Designing an antibody against a mycobacterial cupin protein

The target is a cupin domain-containing protein from Mycobacteriaceae: MKDTIARTLHLATDDLPWVTTSPGFEMRVLHSRPEEGFTVSQIRAQPGVVHGWHRHSAPVFGYTTAGAWGHDENYEYRPGSYIFETPGVVHRFLNGPEVTEATFISYSDAEFINLETNEVTSRLTQAAMLDVYLCGCDDLGVPRPPVLT

The starting antibody Fv, numbered sequentially along each chain: VH: DVQLQESGPSLVKPSQTLSLTCSVTGDSITNLQWSWIRKFPGNRLEYMGFVDYDGDATYNPSLKSRISITRDTSKNQYYLDLNSVTTEDTATYYCANRNGNYWGQGTLVTVSA VL: DIVLTQSPATLSVTPGNSVSLSCRASQSVLEFVHWYQQKSHESPRLLIKYAWQLASGIPSRFSGSGSGTDFTLSINSVETEDFGMYFCQQRLELSYTFGGGTKLEIK

Predicted complex (target, then binder):
Amino acid sequence: MKDTIARTLHLATDDLPWVTTSPGFEMRVLHSRPEEGFTVSQIRAQPGVVHGWHRHSAPVFGYTTAGAWGHDENYEYRPGSYIFETPGVVHRFLNGPEVTEATFISYSDAEFINLETNEVTSRLTQAAMLDVYLCGCDDLGVPRPPVLT
Amino acid sequence: DVQLQESGPSLVKPSQTLSLTCSVTGDSITNLQWSWIRKFPGNRLEYMGFVDYDGDATYNPSLKSRISITRDTSKNQYYLDLNSVTTEDTATYYCANRNGNYWGQGTLVTVSA
Amino acid sequence: DIVLTQSPATLSVTPGNSVSLSCRASQSVLEFVHWYQQKSHESPRLLIKYAWQLASGIPSRFSGSGSGTDFTLSINSVETEDFGMYFCQQRLELSYTFGGGTKLEIK
């Protein structure tokens, strides 16, 4: 359990490396407080990257800073796009022809769905996402990355 | 080069506390997260828990009532305490970083009356 | 608890041949599987991270694949130093669980 005293916390995101989590998809974790129920992360996706069907049981907030991506082949989320994913929406991530960067604030785990059976096949917890990031940082030689926790 | 070395008793009596030390050289213990893992006779591995960058520990739920993982940054060491042991706790105990790329050589602890 | 089932329990191979070791999870663990090698009287050695990423210093004859419930460790052209135990570990949920192991032995 992390002890938090009331104050402003600051992170210069250039101090955080990008960690590859699947081919063509990088992420970094800015802030992770699973016991308070949220994680702030950023993604960087190479052209054409797709992430599978998933949902969240709580809101997800997103903001796009580069590229174009969407939940379908229209790639409608562009720099300046703010998105709010309502709880329970099943969708996937599709990247367009450019490198995309976006920031997400998640309030729950991601549940991955097999559309043929309509069953949850796995759950990506906020703790697991942070662990993957920290493992990647260690592999890159970045000890004690400055993730807010 | 990070190196880890377990130390502690090789024999513990039932109902006592098993206490082990992991000594870390080659880096500050505050730079990584540190785990204890054990291997039972018959080659079954069990992840016991870890201590994070700030010294906060997370434990395997099956052990939570009897396990403690702590550290001492001034000695560059971290520790395992396992209370109320039984013969079923006989195993080789390893320290490792959480990522699993640095391991100690392991220490066999036998729990026997 | 997520159970990992490794098969076969023992795999006999002539050096120079290629092999694949299987790890099946009781529920999807996405790509969150590590593979370890453990030779007699040695500590575990990390081979593969997150299903497919080769760990630092590991020879390229080792590779990993899979996602969801089915994972494979492949060794292309087995060498004599590769004989020993191989374990998969899921890292999606704490507690991280290990498979029961596959013993790779000389045929």
């Amino acid at each position: 359990m992390k002890d938090t005293i009331a104050r402003t916390l600051h992170l210069a995101t250039d101090d955080l490396p990008w960690v590859t989590t699947s081919p063509g998809f990088e992420m970094r974790v800015l802030h992770s407080r699973p016991e308070e129920g949220f994680t702030v992360s950023q993604i960087r996706a190479q052209p054409g990257v797709v992430h599978g069907w998933h949902r969240h049981s709580a809101p997800v907030f997103g903001y796009t800073t580069a590229g174009a991506w969407g939940h379908d082949e229209n790639y409608e989320y562009r720099p300046g796009s703010y998105i709010f994913e309502t709880p329970g929406v099943v969708h996937r991530f599709l990247n367009g022809p450019e490198v995309t960067e976006a920031t997400f604030i998640s309030y729950s785990d991601a549940e991955f769905i097999n559309l043929e059976t309509n069953e949850v096949t796995s759950r990506l917890t906020q703790a697991a996402m942070l662990d993957v990031y920290l493992c990647g940082c260690d592999d890159l030689g970045v000890p004690r990355p400055p993730v807010l926790t | 080069d990070v190196q880890l070395q377990e130390s502690g008793p090789s024999l513990v009596k039932p109902s006592q506390t098993l206490s082990l030390t992991c000594s870390v050289t080659g880096d500050s213990i505050t730079n990584l997260q540190w785990s204890w893992i054990r291997k039972f006779p018959g080659n079954r591995l069990e992840y016991m828990g870890f201590v994070d960058y700030d010294g906060d520990a997370t434990y395997n739920p099956s052990l939570k009532s009897r396990i403690s993982i702590t550290r001492d940054t001034s000695k560059n060491q971290y520790y395992l305490d396992l209370n109320s042991v039984t013969t079923e706790d006989t195993a080789t105990y390893y320290c490792a970083n959480r990522n699993g790329n640095y391991w100690g050589q392991g220490t066999l602890v036998t729990v026997s009356a | 608890d997520i159970v990992l089932t490794q098969s076969p329990a023992t795999l006999s191979v002539t050096p120079g041949n290629s092999v694949s070791l299987s790890c099946r999870a009781s529920q999807s663990v996405l790509e969150f599987v590590h593979w370890y090698q453990q030779k007699s009287h040695e500590s575990p050695r990390l081979l593969i991270k997150y299903a497919w990423q080769l760990a630092s210093g590991i020879p390229s004859r080792f590779s990993g694949s899979g996602s969801g419930t089915d994972f494979t460790l492949s060794i292309n052209s087995v060498e004599t130093e590769d004989f020993g135990m191989y374990f998969c570990q899921q890292r999606l949920e704490l507690s991280y669980t290990f498979g029961g192991g596959t013993k790779l032995e000389i045929k």

All structures and binding effects here are model predictions, and experiments might show something different.

What happens with L:Tyr96Gln, in the light chain's CDR3? The change is predicted to be neutral. The tyrosine hydrogen bonds to the target's Asp131, whereas the shorter glutamine only grazes it. That bond seems dispensable, perhaps because the heavy chain's H:Arg98 also engages Asp131. The starting antibody remains the working design.

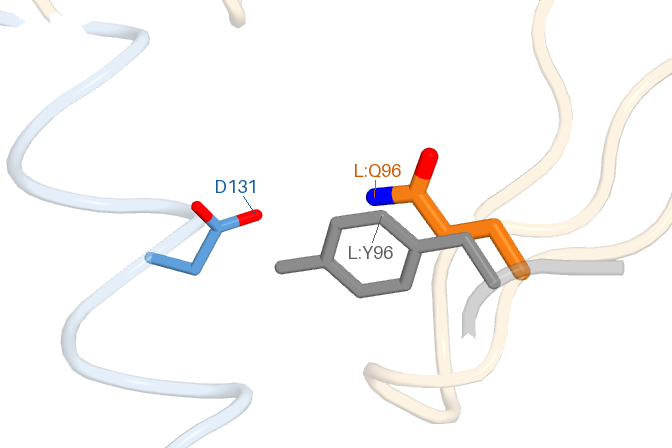
L:Tyr96Gln near Asp131, with the old side chain gray, the new one orange and the target blue. Each close-up shows one of several predicted models, with close polar atoms joined by dashes; the text counts only contacts that most of the models share.

How does L:Leu30Val fare, in light CDR1? Computed binding goes down sharply. Leucine rests against the target's Phe112, Ser122 and Leu124, but valine, one carbon shorter, keeps only a faint touch on Ser122. A new contact between H:Tyr53 and Pro145 does not compensate. This largely hydrophobic patch appears to need leucine's reach, so leucine stays.

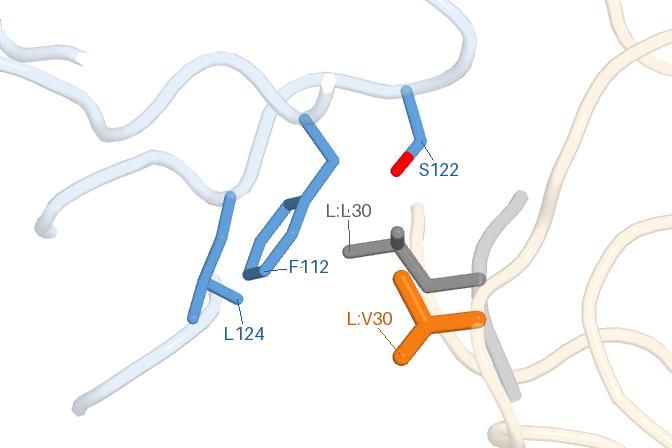
L:Leu30Val with target residues Phe112, Ser122 and Leu124.

What about L:Trp52Phe, in light CDR2? It is predicted to be beneficial, and this variant becomes the working design. Both rings lie against the target's Thr20, Ser22 and Pro23, and elsewhere L:Ser28 loses contact with Ser122. The smaller ring may fit more comfortably, but the contacts themselves do not explain the gain.

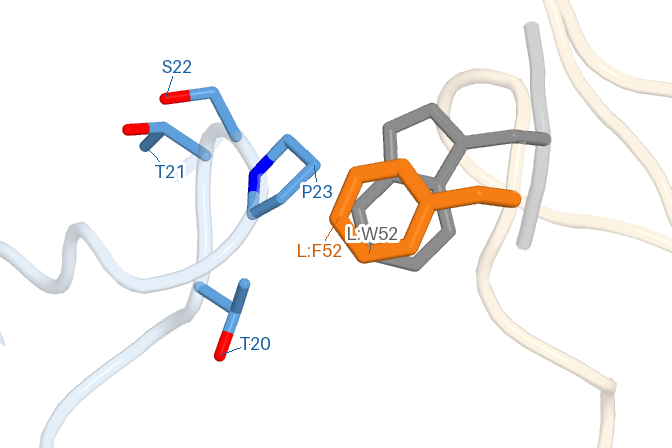
L:Trp52Phe beside the target stretch from Thr20 to Pro23.

Does L:Ser28Leu, in light CDR1, make a difference? Computed binding goes down, and serine is retained. Leucine keeps serine's contact with Thr121, adds one with Ser122, and hydrogen bonds to Ser122 through its own backbone. However, H:Asn31 loses its backbone hydrogen bond with Arg144. The bulkier residue may shift the whole antibody, so local gains can mislead.

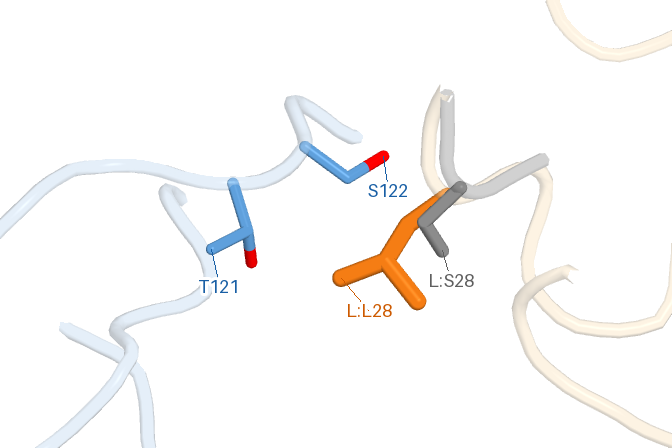
L:Ser28Leu with target residues Thr121 and Ser122.

What does H:Asn99Ser do in heavy CDR3? The prediction is neutral, leaving the working design as it is. Asparagine touches Cys135 and hydrogen bonds to Asp139. Serine still touches Cys135 but leans on and bonds to Asp138, which H:Leu32 no longer contacts. Either small polar residue can apparently find a partner on this acidic helix.

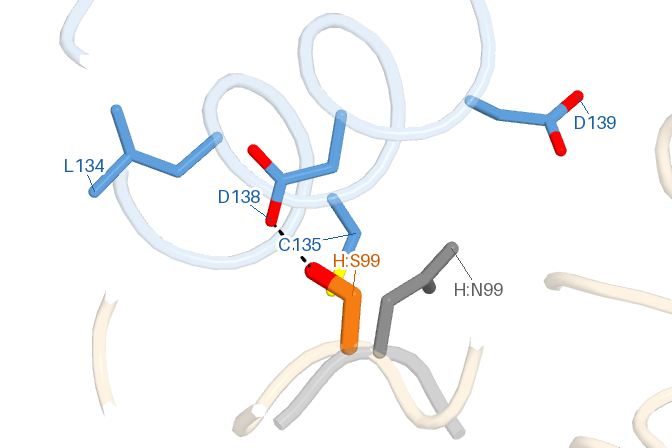
H:Asn99Ser with target residues Leu134, Cys135, Asp138 and Asp139.

And H:Asn31Tyr, in heavy CDR1? Computed binding holds about level, so the change is not adopted. Tyrosine sits against Pro143 as asparagine does, but the backbone hydrogen bond with Arg144 disappears. Losing that bond is tolerated here, which suggests it cannot alone account for the earlier result with L:Ser28Leu.

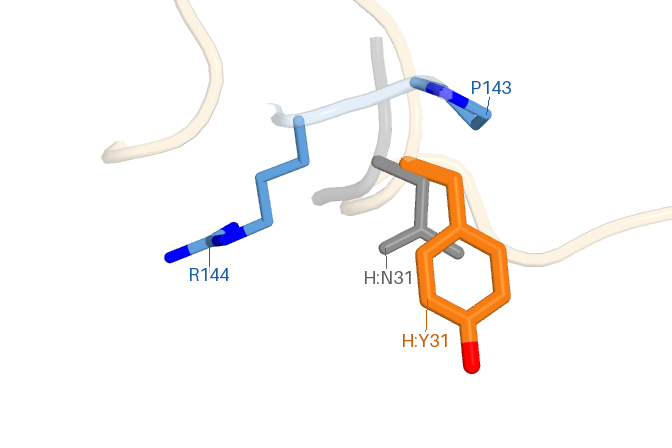
H:Asn31Tyr with target residues Pro143 and Arg144.

What if H:Asn99Ser and H:Asn101Arg, both in heavy CDR3, come together with L:Phe52Trp? The combination is predicted to be deleterious, and none of it is kept. Serine again trades the Asp139 bond for one with Asp138. Arginine only brushes those two aspartates, much as the asparagine it replaces brushes Asp139. Tryptophan meets Ser22 and Pro23 but misses Thr20. Undoing the earlier ring change plausibly contributes, though this variant cannot separate the three effects.

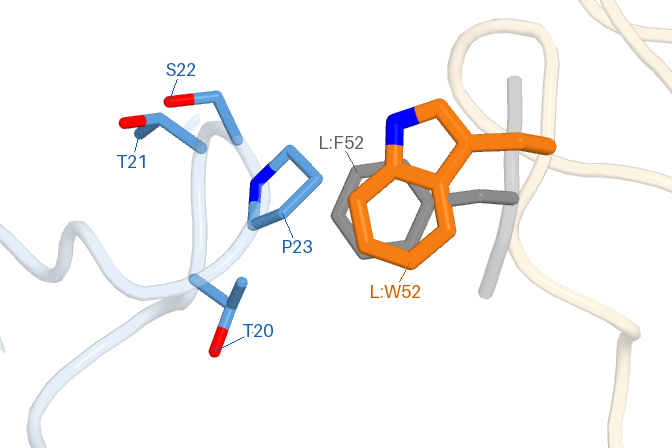
L:Phe52Trp beside the target stretch from Thr20 to Pro23.

How does the antibody respond to H:Tyr53Phe in heavy CDR2, L:Gln53His in light CDR2 and L:Arg91His in light CDR3? Computed binding goes down steeply, and all three are dropped. In the working design, H:Tyr53 lies against Leu134, Arg144 and Pro145, L:Gln53 hydrogen bonds to the Thr20 backbone, and L:Arg91 skims Asp131 and Cys135. The variant cannot be placed reliably on the target, so its contacts are unknown and no single change can be blamed.

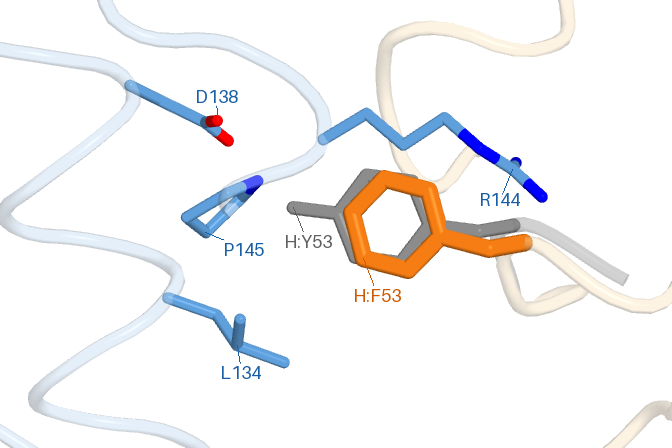
H:Tyr53Phe, overlaid on the earlier design's pose, with target residues Leu134, Asp138, Arg144 and Pro145.

What does H:Tyr53Asp do by itself? It is predicted to be strongly deleterious, so tyrosine stays. Aspartate forms a salt bridge with Arg144 but gives up the tyrosine's packing against Leu134, Arg144 and Pro145. Backbone hydrogen bonds to Arg144 vanish both here and at H:Asn31. A likely reading is that this partly hydrophobic spot accommodates a negative charge poorly, especially with H:Asp54 next door.

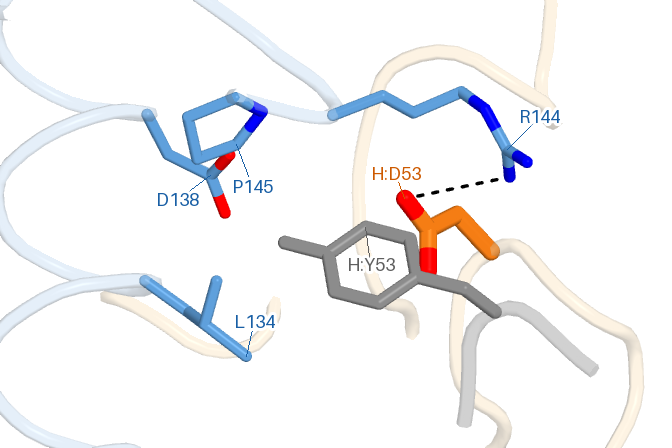
H:Tyr53Asp with target residues Leu134, Asp138, Arg144 and Pro145.

Where does H:Asn99Arg lead? Computed binding goes down, and the change is set aside. Arginine reaches Asp138 and forms a salt bridge with Asp139, yet loses the Cys135 contact that asparagine and serine both make. The position seems to suit a compact residue, even with opposite charges on offer.

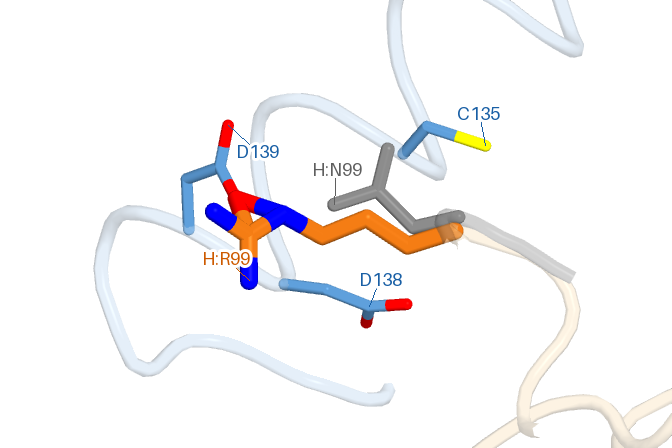
H:Asn99Arg with target residues Cys135, Asp138 and Asp139.

What about the neighboring position, with H:Arg98Glu? The change is predicted to be highly deleterious, and arginine remains. Its salt bridge with Asp131 gives way to two negative charges close together. L:Tyr96 also loses its bond to Asp131 and L:Ser28 leaves Thr121, although H:Asn99 gains contact with Asp138. Repulsion probably unsettles the surrounding interface.

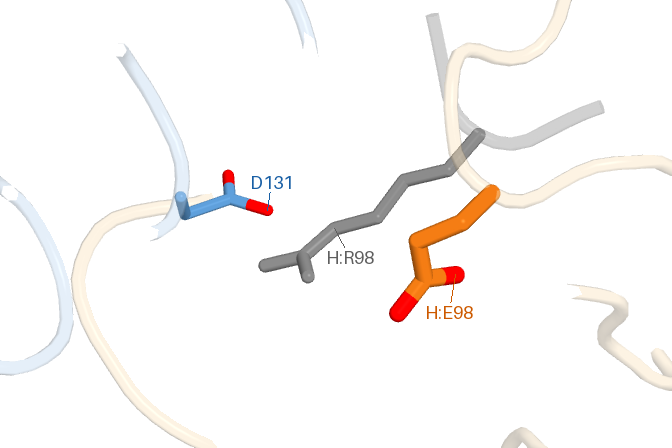
H:Arg98Glu with the target's Asp131.

What comes of combining H:Leu32Arg, H:Ala57Thr and H:Asn101Arg, one in each heavy CDR? Computed binding goes up, and all three enter the working design. Where leucine simply rests against Asp138, H:Arg32 forms a salt bridge with it and touches Pro143. H:Arg101 also pairs with Asp138 and hydrogen bonds to its backbone, while position 57 makes no lasting contact before or after. Nearby, H:Asn31 lets go of the target, and H:Tyr53 swaps its bond with Arg144 for one to the Pro143 backbone. Matching the charge of Asp138 is a plausible explanation, but the credit belongs to the group.

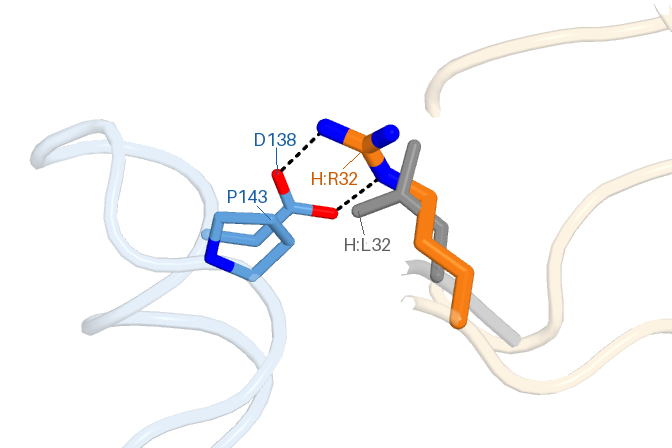
H:Leu32Arg with target residues Asp138 and Pro143.

How does H:Gln33Arg, in heavy CDR1, turn out? It is predicted to be beneficial and is carried forward. Glutamine hardly reaches Leu134. Arginine lies against it, forms a salt bridge with Asp131 and hydrogen bonds to that residue's backbone. Around Asp138, H:Arg101 and H:Asn99 lose their bonds, while H:Asn97 gains one and H:Arg32 and H:Asn99 settle closer. Arginine probably suits this site because its long stem covers a hydrophobic residue while its tip meets an acid.

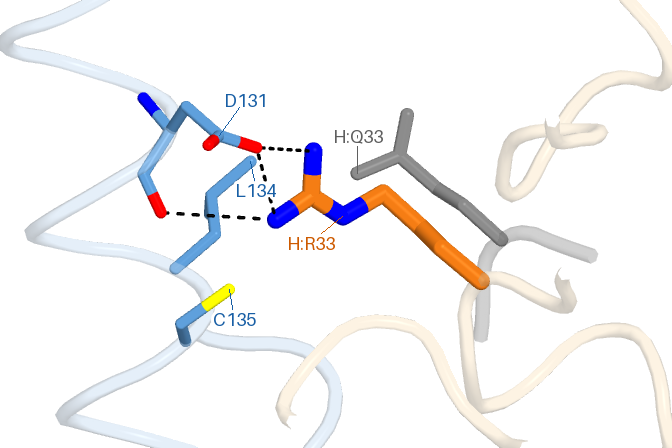
H:Gln33Arg with target residues Asp131, Leu134 and Cys135.

What happens now with H:Tyr53Val? The predicted effect is neutral, and the working design keeps tyrosine. Valine still touches Arg144 but loses the Leu134 contact and the hydrogen bond to the Pro143 backbone. The ring therefore looks optional in this background, where H:Arg33 also covers Leu134. Aspartate's earlier penalty may owe more to charge than to size, though the backgrounds differ.

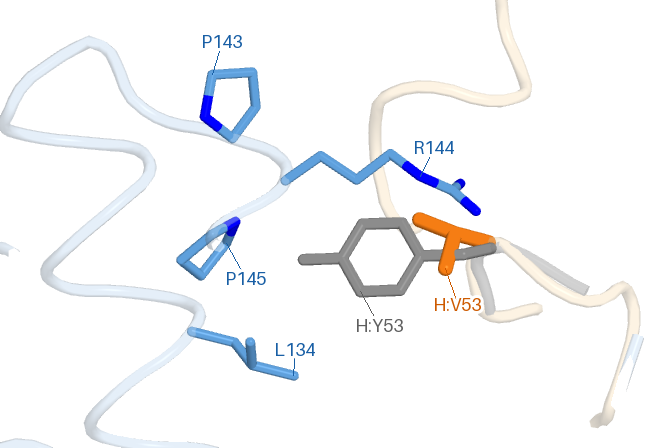
H:Tyr53Val with target residues Leu134, Pro143, Arg144 and Pro145.

And H:Arg32Lys? Computed binding is about unchanged, so arginine stays. Lysine preserves the contact and salt bridge with Asp138 but not the contact with Pro143. H:Asn97 loses its bond to Asp138, and H:Tyr53 shifts its hydrogen bonding from Pro143 to Arg144. Either positive side chain appears to serve.

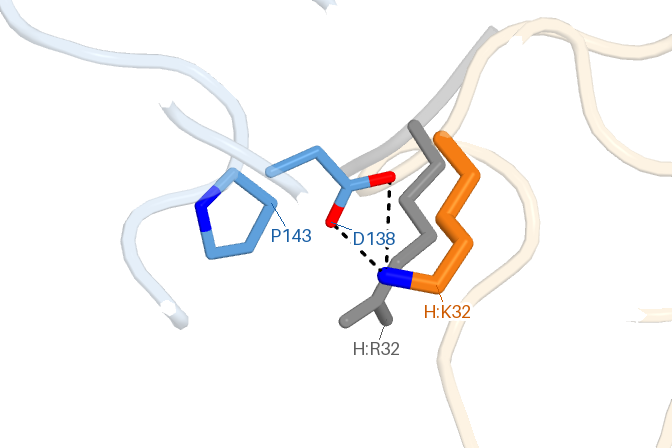
H:Arg32Lys with target residues Asp138 and Pro143.

The best design overall carries L:Trp52Phe, H:Leu32Arg, H:Gln33Arg, H:Ala57Thr and H:Asn101Arg. It is predicted to bind far better than the starting antibody, and its interface is modelled with confidence.

Its sequence is: VH: DVQLQESGPSLVKPSQTLSLTCSVTGDSITNRRWSWIRKFPGNRLEYMGFVDYDGDTTYNPSLKSRISITRDTSKNQYYLDLNSVTTEDTATYYCANRNGRYWGQGTLVTVSA VL: DIVLTQSPATLSVTPGNSVSLSCRASQSVLEFVHWYQQKSHESPRLLIKYAFQLASGIPSRFSGSGSGTDFTLSINSVETEDFGMYFCQQRLELSYTFGGGTKLEIK

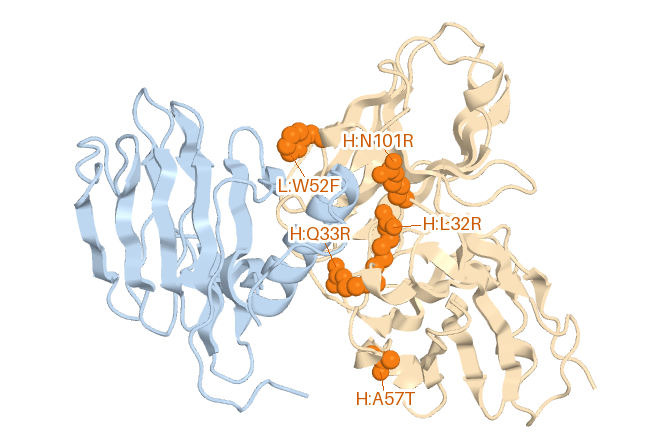
The final complex, with the target pale blue, the antibody pale orange and side chains that differ from the start as orange spheres.

So what does this target want from a binder? The predictions favor positive charge placed along its acidic helix: H:Arg33 and H:Arg98 at Asp131, and arginine or lysine at heavy position 32 for Asp138. L:Lys49 pairs with Asp139 and H:Asp54 with Arg144, though neither is tested by a change. On the light chain, the predictions favor leucine's reach at position 30, against Phe112 and Leu124, and phenylalanine over tryptophan at 52, beside Thr20, Ser22 and Pro23.

They also favor a small polar residue at heavy position 99, near Cys135, and an uncharged one at heavy position 53, near Arg144. Heavy position 31 and light position 96 look more forgiving. The changes to avoid are an acid at heavy position 53 or 98, arginine at heavy position 99, valine at light position 30 and leucine at light position 28. A new salt bridge is no guarantee of better computed binding, particularly when it displaces existing packing.